Tuning a minibinder against a TF-B3 domain

The surface this binder covers belongs to a TF-B3 domain-containing protein from Saliceae. It is a patch of strands and loops flanked by helices, rich in arginine and lysine, with serines on the strands and a tyrosine on one of the helices.

Target sequence: MTRRLFEKTLSKTDVEYRIRIPMESLSAFRIPEEEYSKKVDVFDIHCRRWSFRCSTRKNDPHPKLVLSSGWIRFVKEKRLKEGDQVIFSVSDKDGAEGLQFGIQARKRVKLFGQELWSDPL

The starting design is a helical minibinder of 93 residues: GIEAEIGLLVYDAVKELGINPEDVDKFVNEKNLQEIADTVYEKLKEVLKKHPGYDEKKNERKIVKMLRKFFEKLGLSEDNVYDLIYLIVDLMQ

Here is the predicted structure of the unmutated complex.
């Protein structure tokens, strides 16, 4: 069963360095407590595998969950910019113990004073 | 110039943590990645104190470019470079 994990309109920082994602997503990523980060496989709509480093910061007074390496390569290859949209999804694999992550990206398109979304990239 | 000082601080940070500069990428792991970034940032602050006209926020992109260059010269993988850059920029905020 596939469900949306989160949706985000990209900020400048999300495009340049890392994407900050909701802390509610933390349990889905199963980060080892003593290591603070983990590489997670995410599949795009073309079934390409992307490996993102998902992490939290040790001793951070303002806890946050981020994707950094791998994510920036995705941004560059898909030519994403501030204002574009991403949707992350998660599903249980048939007969498997693991979760499978998916990603869609859409570019913001401005036409005649309106904001529209491209087809998924 | 400041670029040479940044190159030196990157090298010094690795040595301070007891990591062999010729095999840095082998020794970087999930646990010490943040420690490396913290050490580099502390040394960066000391370098910037010597250059008061070089404001950290106004020159973020230049500083990041220099840091990336020297991380790459140390032989760090692209992923480790991206992750270290994120962690250091996070401290700059």
């Amino acid at each position: 069963m596939t469900r949306r994990l989160f949706e985000k309109t990209l900020s400048k920082t999300d495009v340049e360095y890392r994407i900050r994602i909701p802390m509610e997503s933390l349990s889905a990523f199963r980060i080892p407590e003593e290591e603070y980060s983990k590489k997670v496989d995410v599949f795009d709509i073309h079934c390409r595998r992307w490996s993102f480093r998902c992490s939290t910061r040790k001793n951070d007074p303002h806890p946050k969950l981020v994707l950094s390496s791998g994510w920036i390569r995705f941004v560059k290859e898909k030519r994403l910019k501030e204002g574009d949209q991403v949707i992350f999804s998660v599903s249980d694999k048939d007969g498997a113990e693991g979760l499978q992550f998916g990603i869609q990206a859409r570019k913001r398109v401005k036409l005649f004073g309106q904001e529209l979304w491209s087809d998924p990239l | 110039g400041i670029e040479a000082e940044i190159g030196l601080l990157v090298y010094d940070a690795v040595k301070e943590l007891g990591i062999n500069p010729e095999d840095v990428d082998k020794f970087v792991n999930e646990k010490n990645l943040q420690e490396i970034a913290d050490t580099v940032y502390e040394k960066l602050k000391e370098v910037l104190k010597k250059h008061p006209g070089y404001d950290e926020k106004k020159n973020e992109r230049k500083i990041v470019k220099m840091l990336r260059k020297f991380f790459e010269k140390l032989g760090l993988s692209e992923d480790n470079v991206y992750d270290l850059i994120y962690l250091i920029v996070d401290l700059m905020q």

All structures and outcomes here come from a structure prediction model rather than measurement, and real binding may differ.

At the start, the binder's fifth helix supplies much of the interface, with Asp83 meeting the target's Arg53, Ser68 and Ser69, and Asp90 pairing with the target's Arg57 and Lys64. The third and fourth helices add further contacts. Each step makes substitutions in the binder and is compared with the baseline, the best design so far.

Step 1 tries Glu30Leu/Asp83Glu, and predicted affinity falls sharply. In the baseline, both original residues form salt bridges with target Arg53, and Asp83 also hydrogen-bonds to target Ser68 and Ser69. The variant cannot be placed reliably, but removing one carboxylate and shifting the other may disrupt this network.

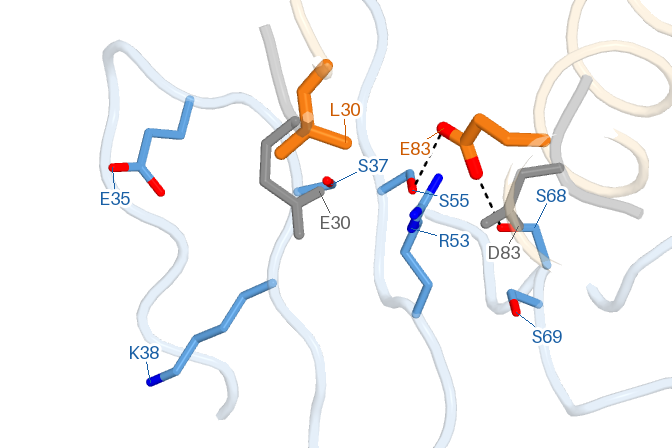
Glu30Leu/Asp83Glu, with old side chains in gray, new ones in orange, and target residues including Ser37, Arg53, Ser68 and Ser69 in blue. Throughout, dashed lines are the polar contacts of just the one model drawn; the discussion ignores those that don't recur across predictions.

With Arg61His/Leu91Tyr in step 2, predicted affinity rises. Binder Arg61 pairs with target Glu16 but sits near the like charge of target Lys12. The mostly neutral histidine gives up the salt bridge and plausibly eases the repulsion. Binder Tyr91 rests against target Arg57, as the leucine does. Both substitutions enter the baseline.

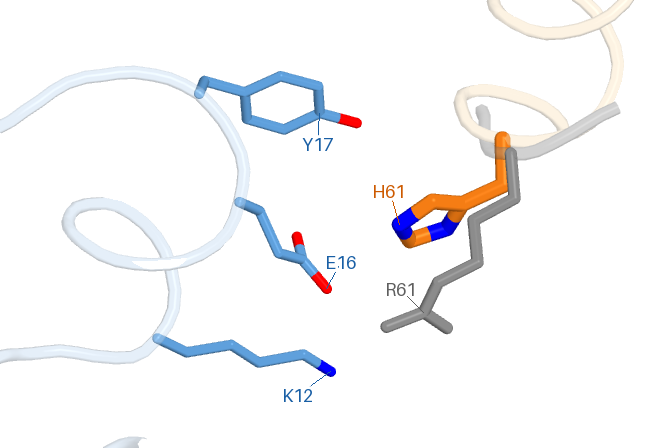
Arg61His beside target Lys12, Glu16 and Tyr17.

Step 3, Tyr82Phe/Tyr86Arg/Val89Ile/Asp90Glu, is predicted to destabilize the complex greatly. It deletes the Tyr82 hydroxyl that bonds to target Lys76 and puts a positive charge where binder Tyr86 lies against target Arg18. Either could hurt, though no dependable binding mode emerges to show which.

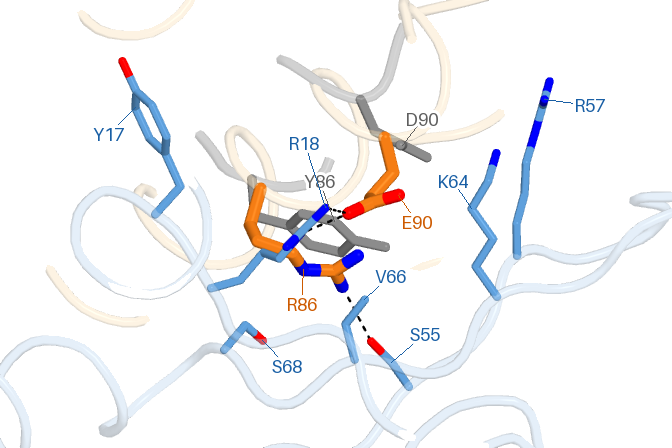
Tyr86Arg and Asp90Glu among target Arg18, Arg57, Lys64 and Val66.

Step 4 introduces Gln34Leu/Val89Tyr, and predicted affinity decreases steeply. Leucine cannot reproduce the hydrogen bond from binder Gln34 to the backbone of target Thr56, while tyrosine adds bulk where binder Val89 meets target Tyr17. The variant's placement is uncertain, so these are only possible causes.

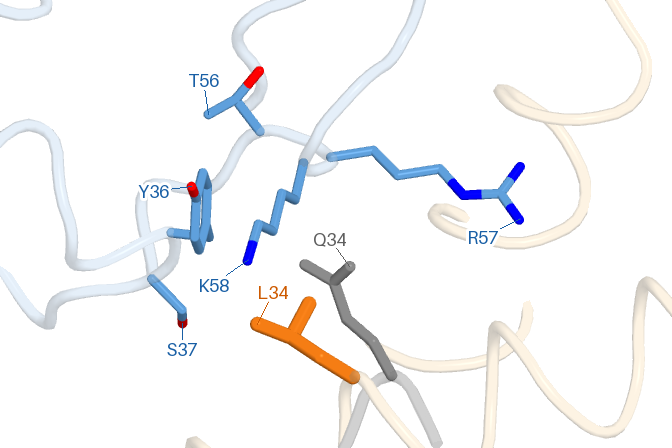
Gln34Leu near target Thr56, Arg57 and Lys58.

Leu33Thr/Tyr86Phe, in step 5, brings a large fall in predicted affinity. Binder Leu33 contacts target Arg53, and Tyr86 covers target Arg18, Val66 and Ser68. The model finds no convincing arrangement for the variant, and the old contacts do not explain so large a loss.

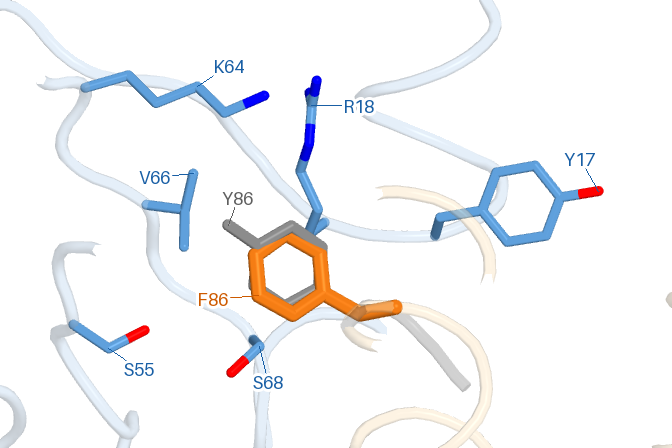
Tyr86Phe with target Arg18, Val66 and Ser68.

Step 6 combines Asp83Leu/Tyr86Trp/Leu87Tyr/Asp90Glu, and predicted affinity falls far below the baseline. The new contacts are unresolved, but leucine cannot replace the salt bridge from binder Asp83 to target Arg53, and the larger side chains may crowd the fifth helix's binding face.

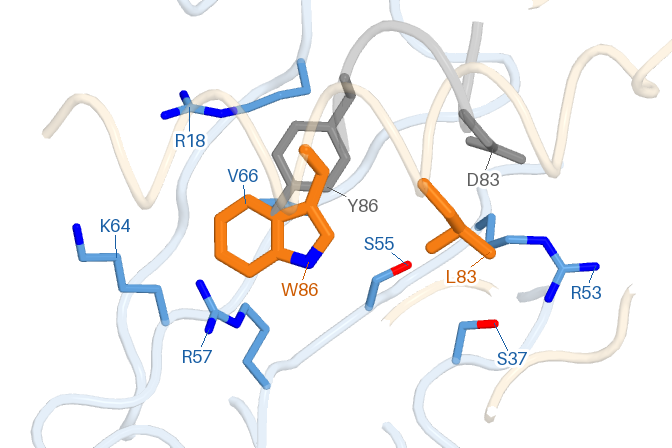
Tyr86Trp and Asp83Leu near target Arg18, Arg53, Ser55 and Val66.

In step 7, Glu35Asp/Val40Ile is predicted to stabilize the complex. Both positions lie on the binder's third helix, and neither keeps a steady contact with the target before or after. Binder Tyr91 gains a hydrogen bond to target Arg57, suggesting an indirect adjustment. The pair is carried forward.

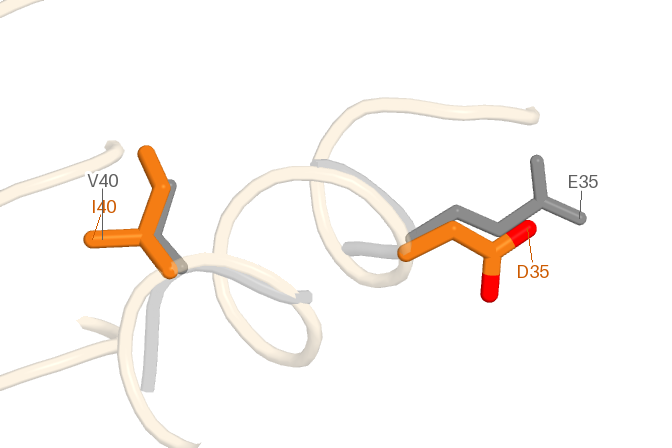
Glu35Asp/Val40Ile, with no target residue close enough to draw.

Step 8 tests Arg68Leu/Val81Lys, and predicted affinity decreases sharply. These positions, on the fourth and fifth helices, also lack steady target contacts. Despite some gains elsewhere, binder Gln34 loses its hold on target Thr56 and Arg57, so the substitutions may alter how the helices sit together.

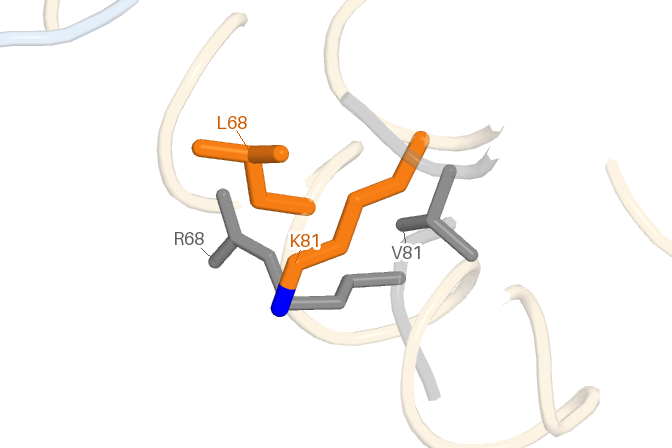
Arg68Leu/Val81Lys, with no target residue within drawing range.

For Leu17Glu/Leu33Tyr/Tyr86Ser/Leu87Val in step 9, predicted affinity increases. Binder Tyr33 keeps the contact with target Arg53 and adds a hydrogen bond to target Ser55. The small Ser86 still touches target Arg18 and now hydrogen-bonds to target Arg57, against which binder Val87 rests. Binder Asp90 gains salt bridges to target Arg18 and Arg20, perhaps because removing the ring at position 86 lets them approach. Binder Asp38 trades target Arg57 for target Asn59, while binder Glu17 makes no steady contact. All four substitutions join the baseline, with their separate contributions unknown.

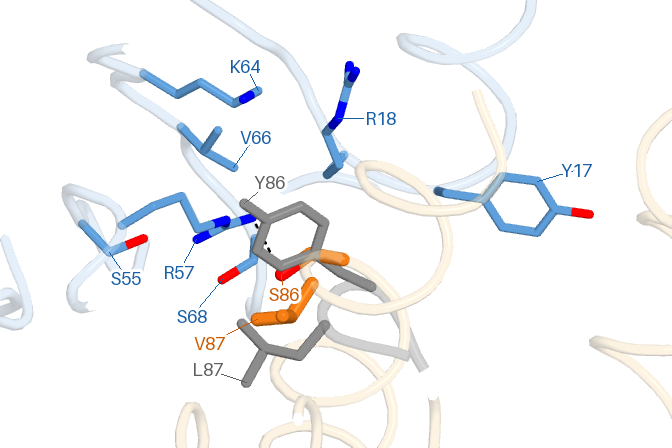
Tyr86Ser and Leu87Val beside target Arg18, Arg57, Val66 and Ser68.

Step 10 makes Glu30Val/Asp35Glu/Tyr82Asn/Asp90Ala, and predicted affinity falls steeply. Salt bridges disappear from binder position 30 to target Arg53, from 35 to target Lys58, and from 90 to target Arg18, Arg20 and Arg57. Binder Asn82 touches target Ser69 instead of Ile72. Lost charge pairing is a likely cause on such a basic surface.

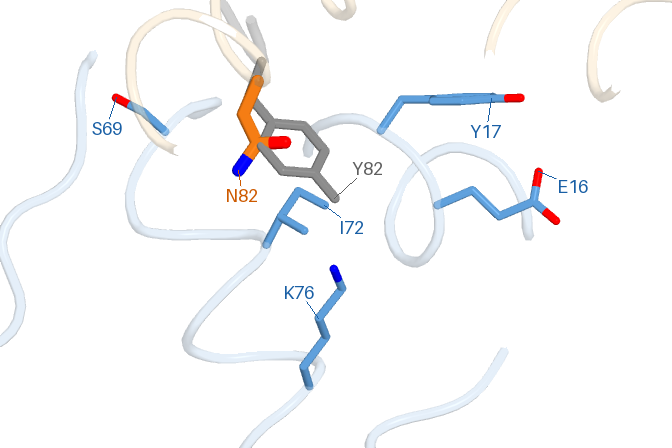
Tyr82Asn near target Tyr17, Ser69, Ile72 and Lys76.

Asn59Asp/Val64Gly follows in step 11, and predicted affinity rises. Binder Asp59, in a loop, has no steady target partner, and Gly64 only grazes target Tyr17, which the valine presses against. Meanwhile binder Glu60 gains a hydrogen bond to target Thr13, and binder His61 contacts target Lys12 and bonds through its backbone to target Tyr17. Removing the valine side chain may let the fourth helix settle closer. This becomes the baseline.

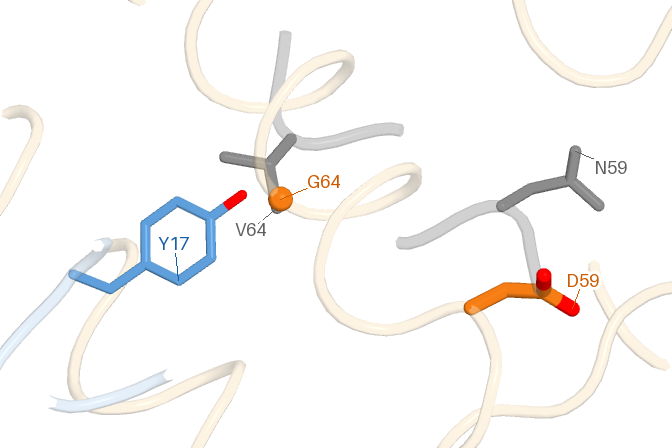
Asn59Asp/Val64Gly with target Tyr17.

Step 12, Glu60Phe/Ser86Val, is predicted to destabilize the complex strongly. Binder Phe60 loses the hydrogen bond to target Thr13 and makes little contact in return. Val86 touches target Arg18 and Ser68 but lacks the hydroxyl to bond with target Arg57. Nonpolar contact seems a poor exchange for these polar links.

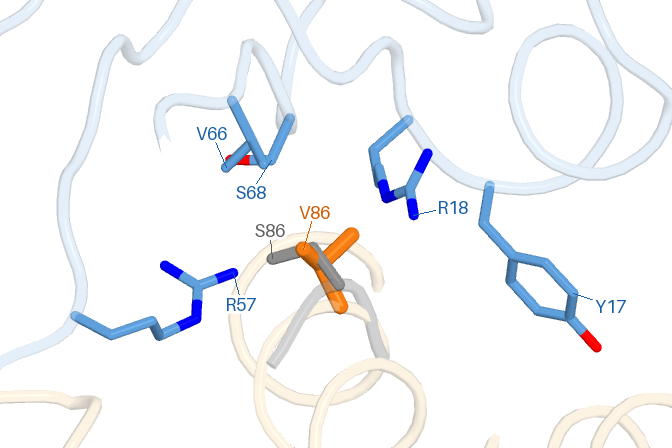
Ser86Val among target Arg18, Arg57 and Ser68.

With Tyr33Leu/Gln34Asp in step 13, predicted affinity decreases greatly. Leucine loses the bond to target Ser55 and scarcely reaches target Arg53. Aspartate retains a bond to the backbone of target Lys58 but not Thr56, possibly because it is shorter than glutamine and lacks its amide donor.

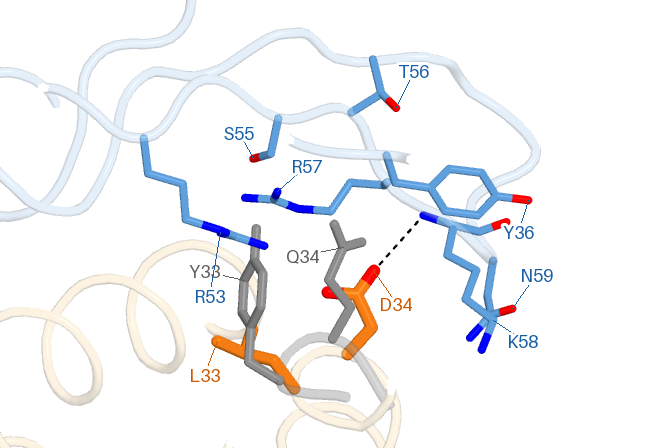
Tyr33Leu/Gln34Asp alongside target Arg53, Ser55, Thr56 and Lys58.

Step 14 applies Asp38Ala/Tyr82His/Asp83Asn/Asp90Tyr, and predicted affinity falls sharply. The substitutions strip away acids that engage the target's Asn59, Arg53, Arg18, Arg20 and Arg57. No trustworthy bound structure results, but weaker charge complementarity is a reasonable inference.

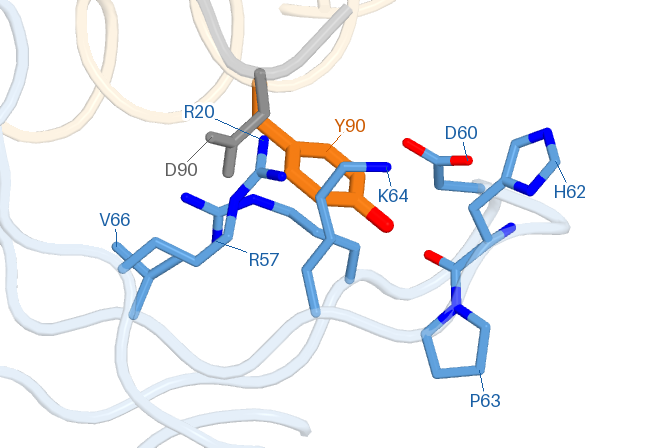
Asp90Tyr, laid onto the earlier design's pose, near target Arg20, Arg57, Asp60 and Lys64.

In step 15, Gln34Phe/Glu60Phe/Gly64Leu/Asp90Ser produces a large decrease in predicted affinity. Binder Phe34 lies against target Tyr36, Ser55 and Arg57, while Phe60 and Leu64 meet target Tyr17. This packing apparently cannot repay the hydrogen bonds lost at binder positions 34 and 60 and the salt bridges lost at 90.

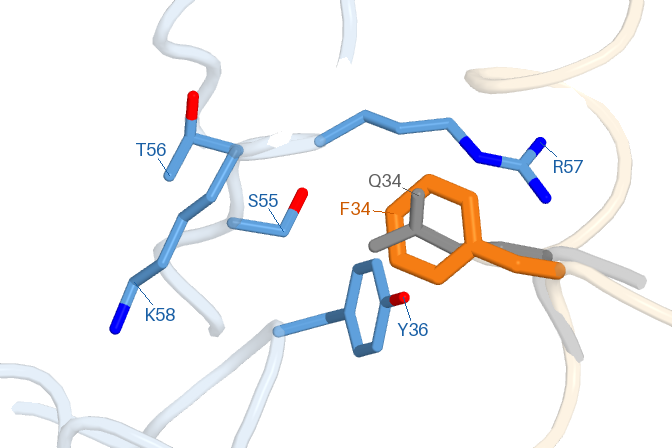
Gln34Phe beside target Tyr36, Ser55, Thr56 and Arg57.

Step 16 tries Asp83Tyr/Val89Thr, and predicted affinity falls a long way. A bulky ring replaces the carboxylate held by target Arg53, Ser68 and Ser69, and a polar side chain replaces the valine against target Tyr17. Both may fit poorly, although the variant's position on the target is unclear.

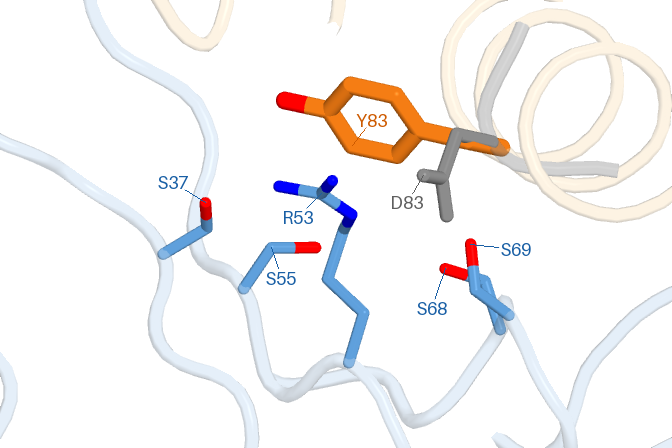
Asp83Tyr with target Arg53, Ser68 and Ser69.

Asp83Glu/Tyr91Leu, step 17, is predicted to destabilize the complex severely. Binder Glu83 keeps the aspartate's partners, but binder Tyr33 loses target Arg53 and Ser55, and Leu91 only brushes target Asp60, where the tyrosine rests. The longer acid may displace its neighbors, though its effect cannot be separated from that of Leu91.

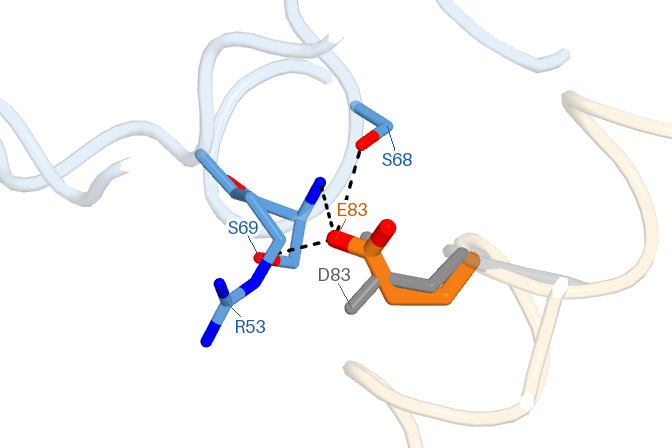
Asp83Glu facing target Arg53, Ser68 and Ser69.

Step 18 introduces Glu78Asn/Asp90Pro, and predicted affinity decreases steeply. Binder position 78 loses its salt bridge to target Arg73, and position 90 loses those to target Arg18, Arg20 and Arg57. Proline, lacking a backbone amide hydrogen, may also distort the fifth helix, consistent with binder Ser86 and Val89 losing contacts.

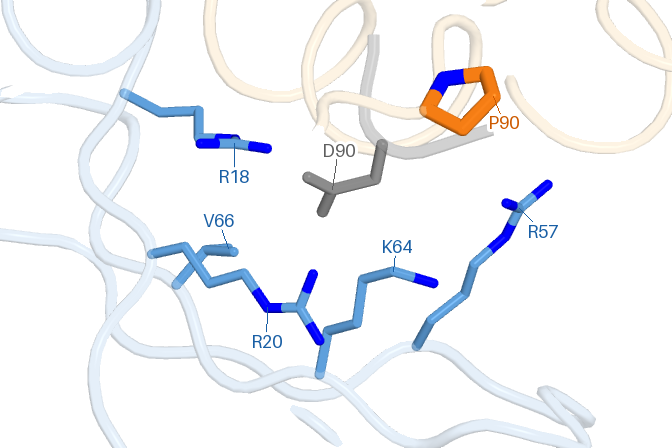
Asp90Pro near target Arg18, Arg20, Arg57 and Lys64.

With His61Lys/Tyr82Glu in step 19, predicted affinity falls. Binder Lys61 forms a salt bridge with target Glu16 but gives up the histidine's contacts with target Lys12 and Tyr17. Binder Glu82 reaches target Ser69 and the backbone of Gly70, abandoning the ring's packing against target Tyr17 and Ile72. The new polar contacts seem to be worth less than those they replace.

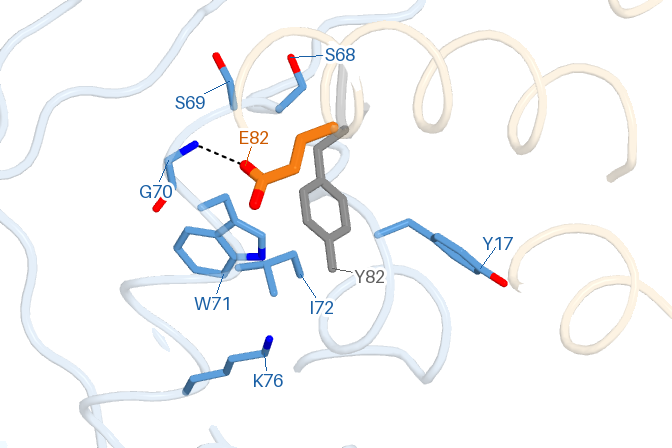
Tyr82Glu among target Tyr17, Ser69, Gly70 and Ile72.

The best design overall is the baseline from step 11, which carries the substitutions of steps 2, 7, 9 and 11. Its interface is modelled with confidence, and its predicted affinity is far above that of the start.

Final sequence: GIEAEIGLLVYDAVKEEGINPEDVDKFVNEKNYQDIADTIYEKLKEVLKKHPGYDEKKDEHKIGKMLRKFFEKLGLSEDNVYDLISVIVDYMQ

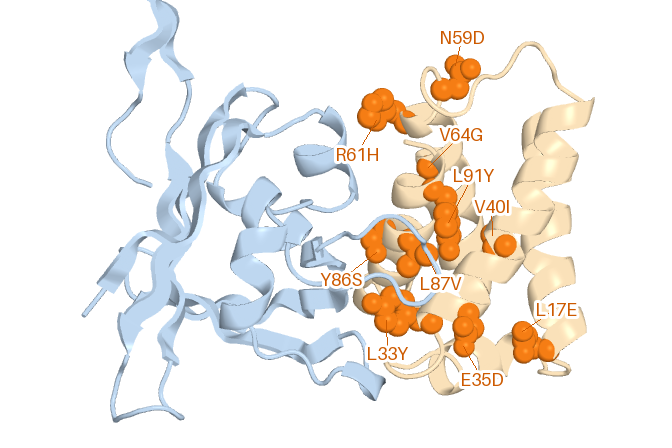
The whole final complex, with the target in pale blue, the binder in pale orange, and side chains that differ from the start as orange spheres.

The predictions favor a binder that answers this basic surface with well-placed acids. On the fifth helix, Asp83 engages target Arg53, Ser68 and Ser69, Asp90 gathers target Arg18, Arg20 and Arg57, and Glu78 and Asp79 pair with target Arg73. On the third helix, they favor hydrogen-bonding side chains, with Tyr33 reaching target Ser55 and Gln34 the backbone of target Thr56 and Lys58. Around target Tyr17, the preferred binder offers packing from Tyr82, Ile85 and Val89, with polar Glu60 and His61 nearby. Small residues at binder positions 64 and 86, glycine and serine, appear to leave room for their neighbors to interact.

Because substitutions always come in groups, these preferences are inferences. Still, every variant that replaces binder Gln34, Tyr82, Asp83 or Asp90 loses predicted affinity. The predictions argue against neutralizing or lengthening those aspartates, placing proline in the binding helix, and trading hydrogen bonds for hydrophobic bulk.